# Tuning a minibinder against a putative Hsp90 ATPase activator

The target is a putative bacterial Hsp90 ATPase activator family protein.

Target sequence: MKIVIEMEVKAPLGVVWDAWVAPEDIVQWNFAVDEWCCPRAELDFQVGGKFNYRMEAKDASAGFDFEGEFTEISPFKLIRYRLGDDREVEIRFMEVENGIKVVETFVAEDENSAEQQRQGWLGILKNFKKHVESKCNVQ

Starting binder sequence: SIRAEQIIFNLYQLLAAEDESPEALIEKVARQEEIIRSQPDFSPAERRAMIALIEMLFKKVERLARERQQ

The two are predicted to dock like this:
Amino acid sequence: MKIVIEMEVKAPLGVVWDAWVAPEDIVQWNFAVDEWCCPRAELDFQVGGKFNYRMEAKDASAGFDFEGEFTEISPFKLIRYRLGDDREVEIRFMEVENGIKVVETFVAEDENSAEQQRQGWLGILKNFKKHVESKCNVQ
Amino acid sequence: SIRAEQIIFNLYQLLAAEDESPEALIEKVARQEEIIRSQPDFSPAERRAMIALIEMLFKKVERLARERQQ
């Protein structure tokens, strides 16, 4: 089943887009809970390019690699990628009245998996919003 | 493996679950443990990640249960 989450980010489109794809930004927002971090982000940002984001617990008790392959890129509008289990994720960037609506779409096996994934993906998206808006509000 | 990556990510996402009762969280973890038990071919590294995430989830369950009694 197809699940959609969204978040409005009060920042210019270029800033929002750049923060989504820049390794130096990704390592600052790409974690679902504060007990975890993303110490490394590597990506070949082109269709067919691969990414690897290292996810680790801050106390060093656990870690894993989050990996995938980009399948579609429309600059400033759309990113699609595929995970190792062929699950597709889509991110759209849409201009709205006071910022950018970031819309993330993913596939879940059932309703229980959908709710679980929604909570995890939304946690990361909230960190993204916080990160980007802090960069723009310094001025 | 593909199946292991899915399980690891699912366990990770459970750490972010909010407004979950300790009972509901235990049930969701138990469901993942059953899947893990039925799939014997995970690498040692995959198993270590799964075990560590499950341990973190049990600590979260204990914290939630403690907070409810206060």

Nothing here is measured in an experiment: all structures and effects on binding are computed predictions.

## Round 1: Q6->F, Y12->N, L14->I, A17->T

Q: The binder's Q6 hydrogen-bonds to target E109, and its Y12 bonds to the backbone of target A32 while resting against A32, W36 and F64. Binder L14 touches target Q116, and binder A17 grazes target Q119. Where does a variant with Q6->F, Y12->N, L14->I and A17->T stand relative to the start?

A: Behind it in predicted binding, so the start remains the running best. No reliable pose emerges. Losing the tyrosine's contacts is a plausible cause, but the swaps cannot be separated.

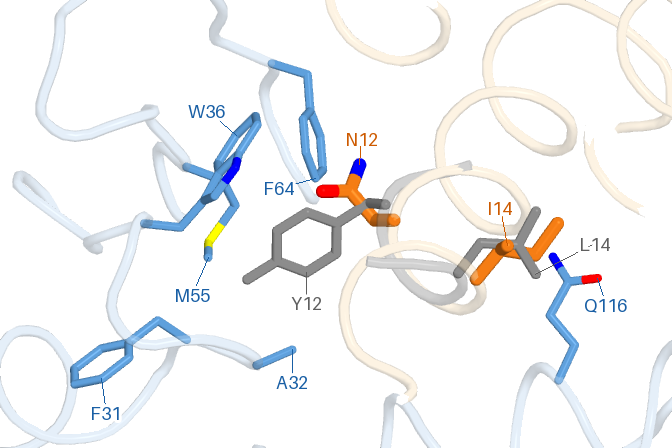
Y12->N and L14->I overlaid on the earlier pose near target A32, W36, F64 and Q116, with old side chains gray, new ones orange and target residues blue. The close-ups each come from a single predicted structure, whose polar contacts are dashed; only those that persist from model to model count as bonds in the text.

## Round 2: F9->L, Y12->Q

Q: Binder F9 lies against target F66 and W121, a helical turn from the binder's Y12 on target A32, W36 and F64. Is F9->L with Y12->Q expected to enhance or reduce affinity?

A: It is expected to reduce it, and the binder cannot be placed with confidence. Removing both rings probably leaves this aromatic patch poorly covered.

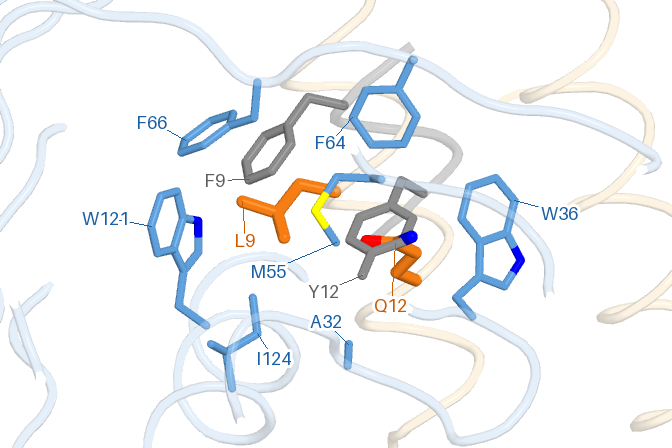
F9->L and Y12->Q beside target A32, W36, F64, F66 and W121.

## Round 3: I7->L, L53->I

Q: Binder I7 has no lasting target contact, while L53, on the binder's third helix, touches target W36. How should I7->L with L53->I rank against the running best?

A: Above it in predicted binding, and both swaps are kept. I53 still touches target W36, L7 finds no steady partner, and binder Q6 gains contact with target D85. These small differences do not clearly explain the gain.

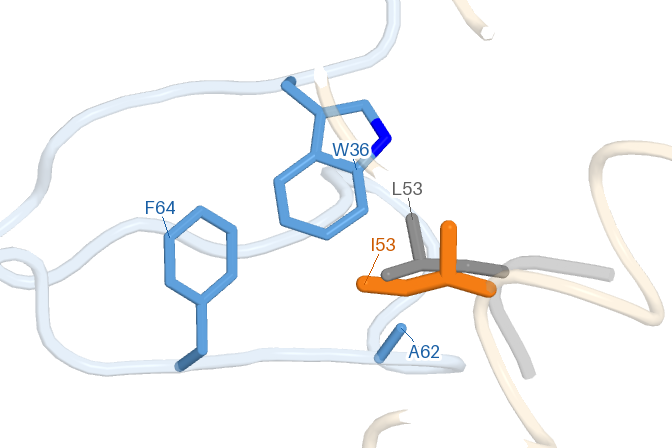
L53->I beside target W36, A62 and F64.

## Round 4: F9->D, K28->R

Q: Binder F9 now sits among target F64, F66 and W121, while binder K28 has no steady partner. Where does F9->D with K28->R stand?

A: Far behind the running best in predicted binding, with no dependable pose. The likely cost is burying aspartate's charge among aromatic rings, which cannot replace the water it gives up.

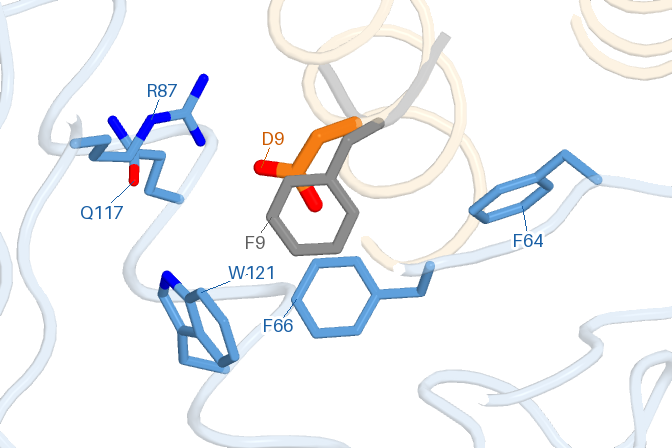
F9->D overlaid on the earlier pose near target F64, F66 and W121.

## Round 5: Y12->L, L15->F

Q: Binder Y12 and L15 both lean on target W36, and Y12 also holds the backbone of target A32. Are Y12->L and L15->F expected to raise or lower affinity?

A: They are expected to lower it sharply, and no convincing pose appears. Leucine is hydrophobic but lacks tyrosine's ring and hydroxyl, so greasiness alone may not suffice. The larger F15 could also crowd target W36.

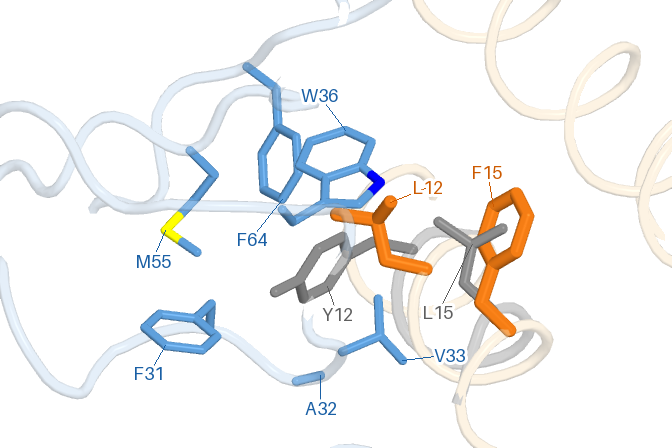
Y12->L and L15->F overlaid on the earlier pose near target A32, V33, W36 and F64.

## Round 6: Y12->R, E20->N

Q: Y12->R puts a long, charged side chain where the binder's tyrosine meets target A32, W36 and F64. E20->N changes a binder loop residue with no stable contact. How should this variant rank?

A: Far below the running best in modelled binding, without a trustworthy pose. Arginine can donate hydrogen bonds, but its charge and flexibility probably suit this site poorly. Every variant lacking Y12 has lost ground, though each carries other swaps.

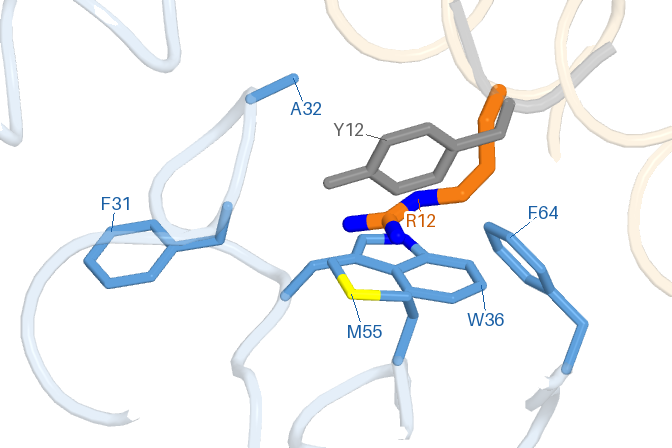
Y12->R overlaid on the earlier pose near target A32, W36, M55 and F64.

## Round 7: F9->W, I35->K

Q: Binder F9 contacts target F64, F66 and W121, while I35, on the binder's second helix, touches nothing on the target consistently. Where does F9->W with I35->K stand?

A: Ahead in predicted binding, becoming the running best. W9 keeps the aromatic partners and reaches target I124. Target E109 gains a salt bridge from K35 and a hydrogen bond from binder N10, while binder Q13 leaves target Q116. The broader ring, the charge pairing or both may be responsible.

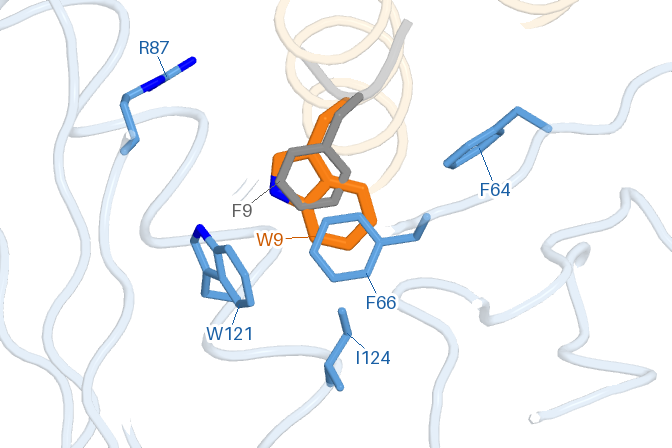
F9->W beside target F64, F66, W121 and I124.

## Round 8: W9->A, N10->H, K28->S, R31->T

Q: Binder W9 covers the aromatic patch, and binder N10 hydrogen-bonds to target E109 and Q117. The binder's K28 and R31 only brush target Q116 and N112, respectively. Are W9->A, N10->H, K28->S and R31->T expected to enhance or reduce affinity?

A: A large reduction is expected, and the pose is uncertain. Alanine probably leaves the patch uncovered, and histidine may not reproduce asparagine's hydrogen bonds.

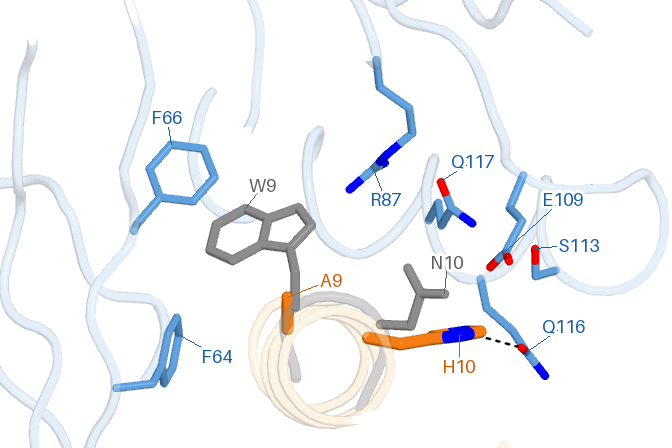
W9->A and N10->H beside target F64, F66, E109 and Q117.

## Round 9: Q13->M

Q: Binder Q13 rests against Q117 and G120 of the target. How should Q13->M alone rank against the running best?

A: Above it in predicted binding, so it carries forward. M13 keeps both contacts and adds target W121. Glycine has no side chain, and a nonpolar residue plausibly suits the space over target G120 better than an amide does.

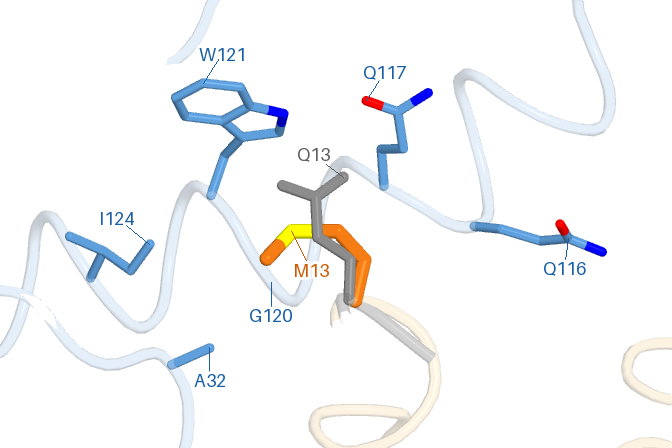
Q13->M beside target Q117, G120 and W121.

## Round 10: W9->F, I51->K

Q: Binder W9 touches target F64, F66, W121 and I124, while binder I51 has no regular target contact. Where does W9->F with I51->K stand?

A: Behind the running best in computed binding. F9 retains only target F66 and W121, binder Y12 loses target M55, and binder I53 loses target F64. Looser packing may contribute, but K51 could also disturb the binder itself.

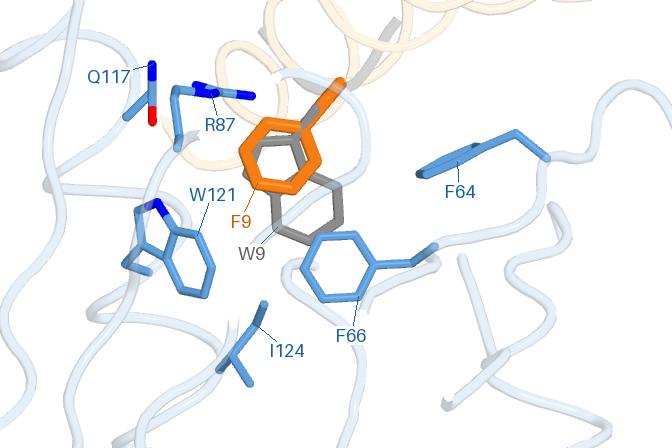
W9->F beside target F64, F66, W121 and I124.

## Round 11: R31->L

Q: Binder R31 just skims target N112. Is R31->L expected to strengthen or weaken binding?

A: It is expected to do neither, so R31 stays. L31 makes no steady target contact, and there was apparently little to lose.

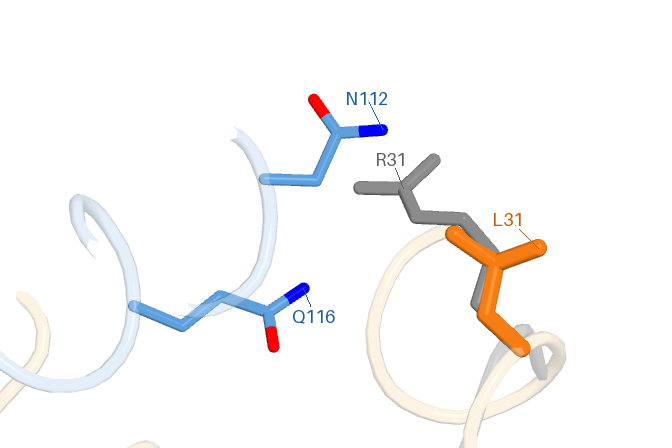
R31->L near target N112 and Q116.

## Round 12: W9->V

Q: W9->V puts a small, branched side chain where the binder's tryptophan meets target F64, F66, W121 and I124. How should it rank?

A: About level with the running best in predicted binding, and W9 stays. V9 touches only target F66, and binder Y12 loses target M55. The contacts do not explain this tolerance, which cautions against attributing rounds 7 and 10 to ring size.

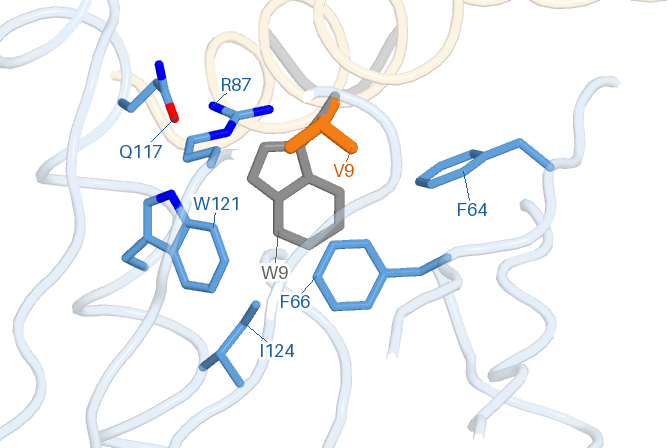
W9->V beside target F64, F66, W121 and I124.

## Round 13: Q6->M

Q: Binder Q6 lies against target R87 and hydrogen-bonds to target E109. Where does Q6->M stand?

A: Roughly level in modelled binding, and it is not kept. M6 instead touches target L83 and D85. Binder N10 trades its bond to target Q117 for one to R87, binder E5 nears the like-charged target D65, and the third helix loses some packing. Gains and losses may cancel.

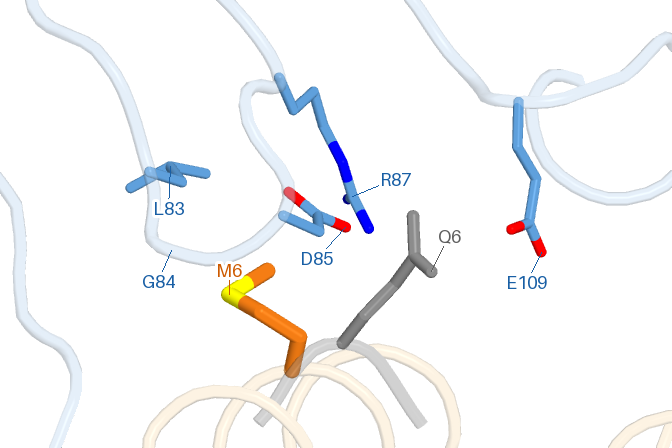
Q6->M beside target L83, D85, R87 and E109.

## Round 14: Q6->R, L15->T

Q: Binder Q6 still meets target R87 and E109, and binder L15 rests on target V33 and W36. Is Q6->R with L15->T expected to enhance or reduce affinity?

A: It is expected to enhance it, and both are kept. R6 forms salt bridges with target D85 and E109, despite the nearby positive R87, and T15 hydrogen-bonds to target W36. Binder W9 gains a hydrogen bond to target Q117 but leaves I124. Either swap's new polar contacts could underlie the gain.

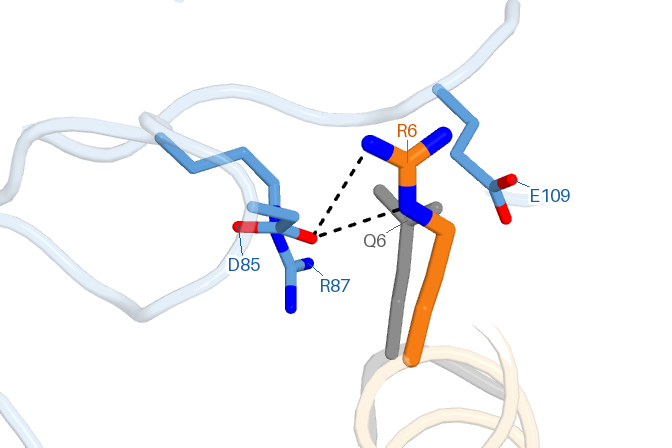
Q6->R beside target D85, R87 and E109.

## Round 15: M13->V, A17->V, K28->N, M56->L

Q: Binder M13 touches target Q117 and G120, and binder M56 touches target W36 and A57. The binder's A17 and K28 graze target Q119 and Q116, respectively. How should M13->V, A17->V, K28->N and M56->L rank together?

A: Above the running best in predicted binding, and all carry forward. V13 meets target G120 and W121, V17 meets target Q116 and Q119, N28 hydrogen-bonds to target N112 and Q116, and L56 touches target E35. The pose shifts, and binder R6 loses target E109. Firming up glancing contacts may help, but no swap can be singled out.

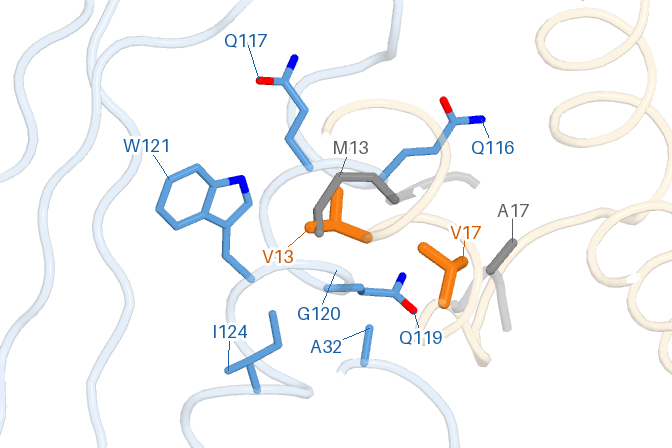
M13->V and A17->V beside target Q116, Q119, G120 and W121.

## Round 16: I8->Y, A45->K

Q: Binder I8 sits against target F64, and binder A45 scarcely reaches target G63. Where does I8->Y with A45->K stand?

A: Far behind the running best in predicted binding. Y8 still touches target F64, K45 has no steady partner, and the pose moves, taking binder L7 off target E111. Tyrosine's bulk may displace the binder, but a hydrogen bond and a salt bridge appear elsewhere, so contacts alone do not explain the drop.

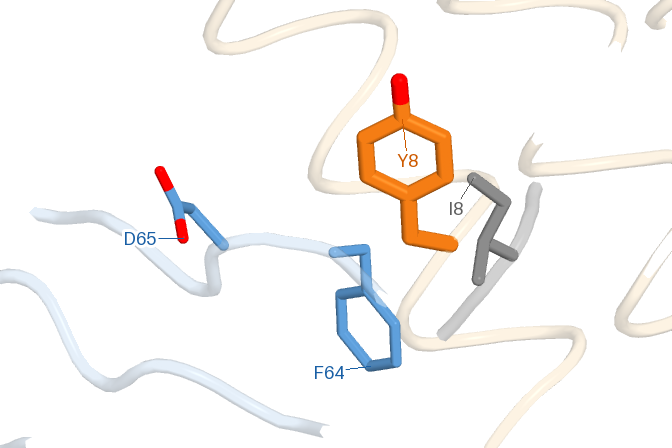
I8->Y beside target F64 and D65.

## Round 17: R6->A, L25->K

Q: Binder R6 now rests on target D85 near R87, and binder L25 brushes target Q116. Are R6->A and L25->K expected to raise or lower affinity?

A: They are expected to lower it. A6 touches target G84 and D85, and K25 finds no lasting partner. Among other rearrangements, binder L7 loses target E111 and binder V13 loses target W121. Removing a positive charge beside target D85 may matter, though K25 could share the blame.

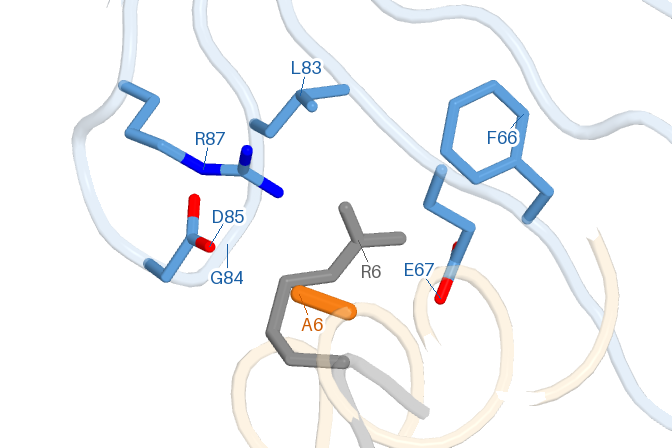
R6->A beside target G84, D85 and R87.

## Round 18: I8->V, E18->D, E20->V, I53->E

Q: Binder I8 and I53 touch target F64, with I53 also on target W36. Binder E18 has a backbone hydrogen bond with target Q119, and binder E20 bonds to target Q116. How should I8->V, E18->D, E20->V and I53->E rank together?

A: Far below the running best in computed binding, with no reliable pose. Glutamate against the target's aromatic rings is a likely cause, although the other swaps may also cost contacts.

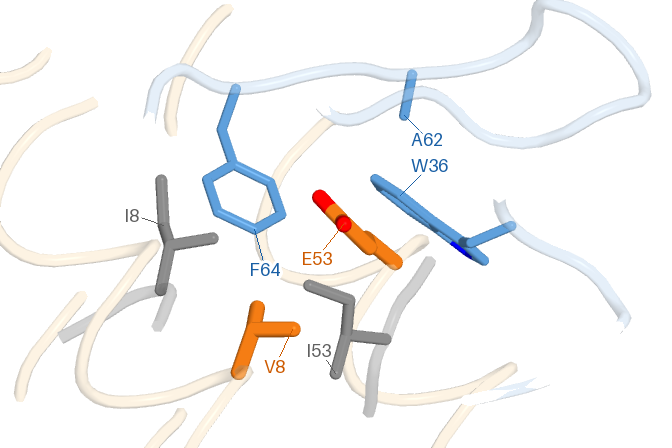
I53->E and I8->V overlaid on the earlier pose near target W36, A62 and F64.

## What this target wants

The best design overall comes from round 15, with a confidently modelled interface and far better predicted binding than the start. It carries Q6->R, I7->L, F9->W, Q13->V, L15->T, A17->V, K28->N, I35->K, L53->I and M56->L.

Final binder sequence: SIRAERLIWNLYVLTAVEDESPEALIENVARQEEKIRSQPDFSPAERRAMIAIIELLFKKVERLARERQQ

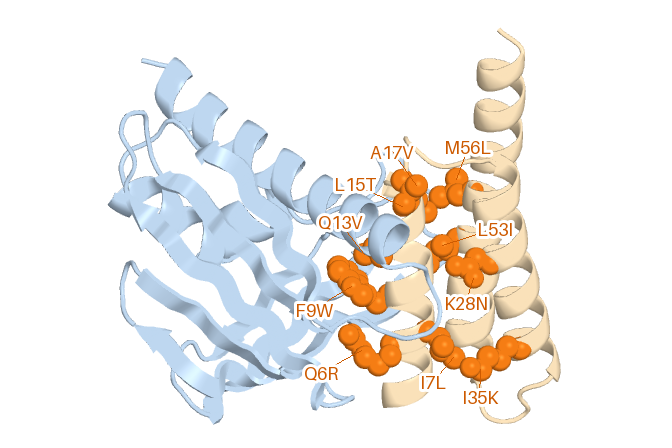
The final complex, with the target pale blue, the binder pale orange and side chains that differ from the start as orange spheres.

The predictions favor a largely nonpolar face on the binder's first helix. They favor tyrosine at 12, covering target W36 and F64 while bonding to the A32 backbone. Binder position 9 suits a hydrophobic residue against target F66, with valine doing about as well as tryptophan. Binder position 13 suits methionine or valine over target G120, and isoleucines at 8 and 53 complete the packing on target F64.

Around that core, the predictions favor polar partners, although these arrive alongside other swaps. Binder R6 lies by target D85, binder N10 bonds to target R87 and E109 as a residue retained from the start, binder N28 bonds to target N112 and Q116, and binder R31 and K35 end up paired with target E111.

The combined swaps suggest avoiding replacement of binder Y12, charge at binder positions 9 or 53, alanine at 9 and a bulky ring at 8.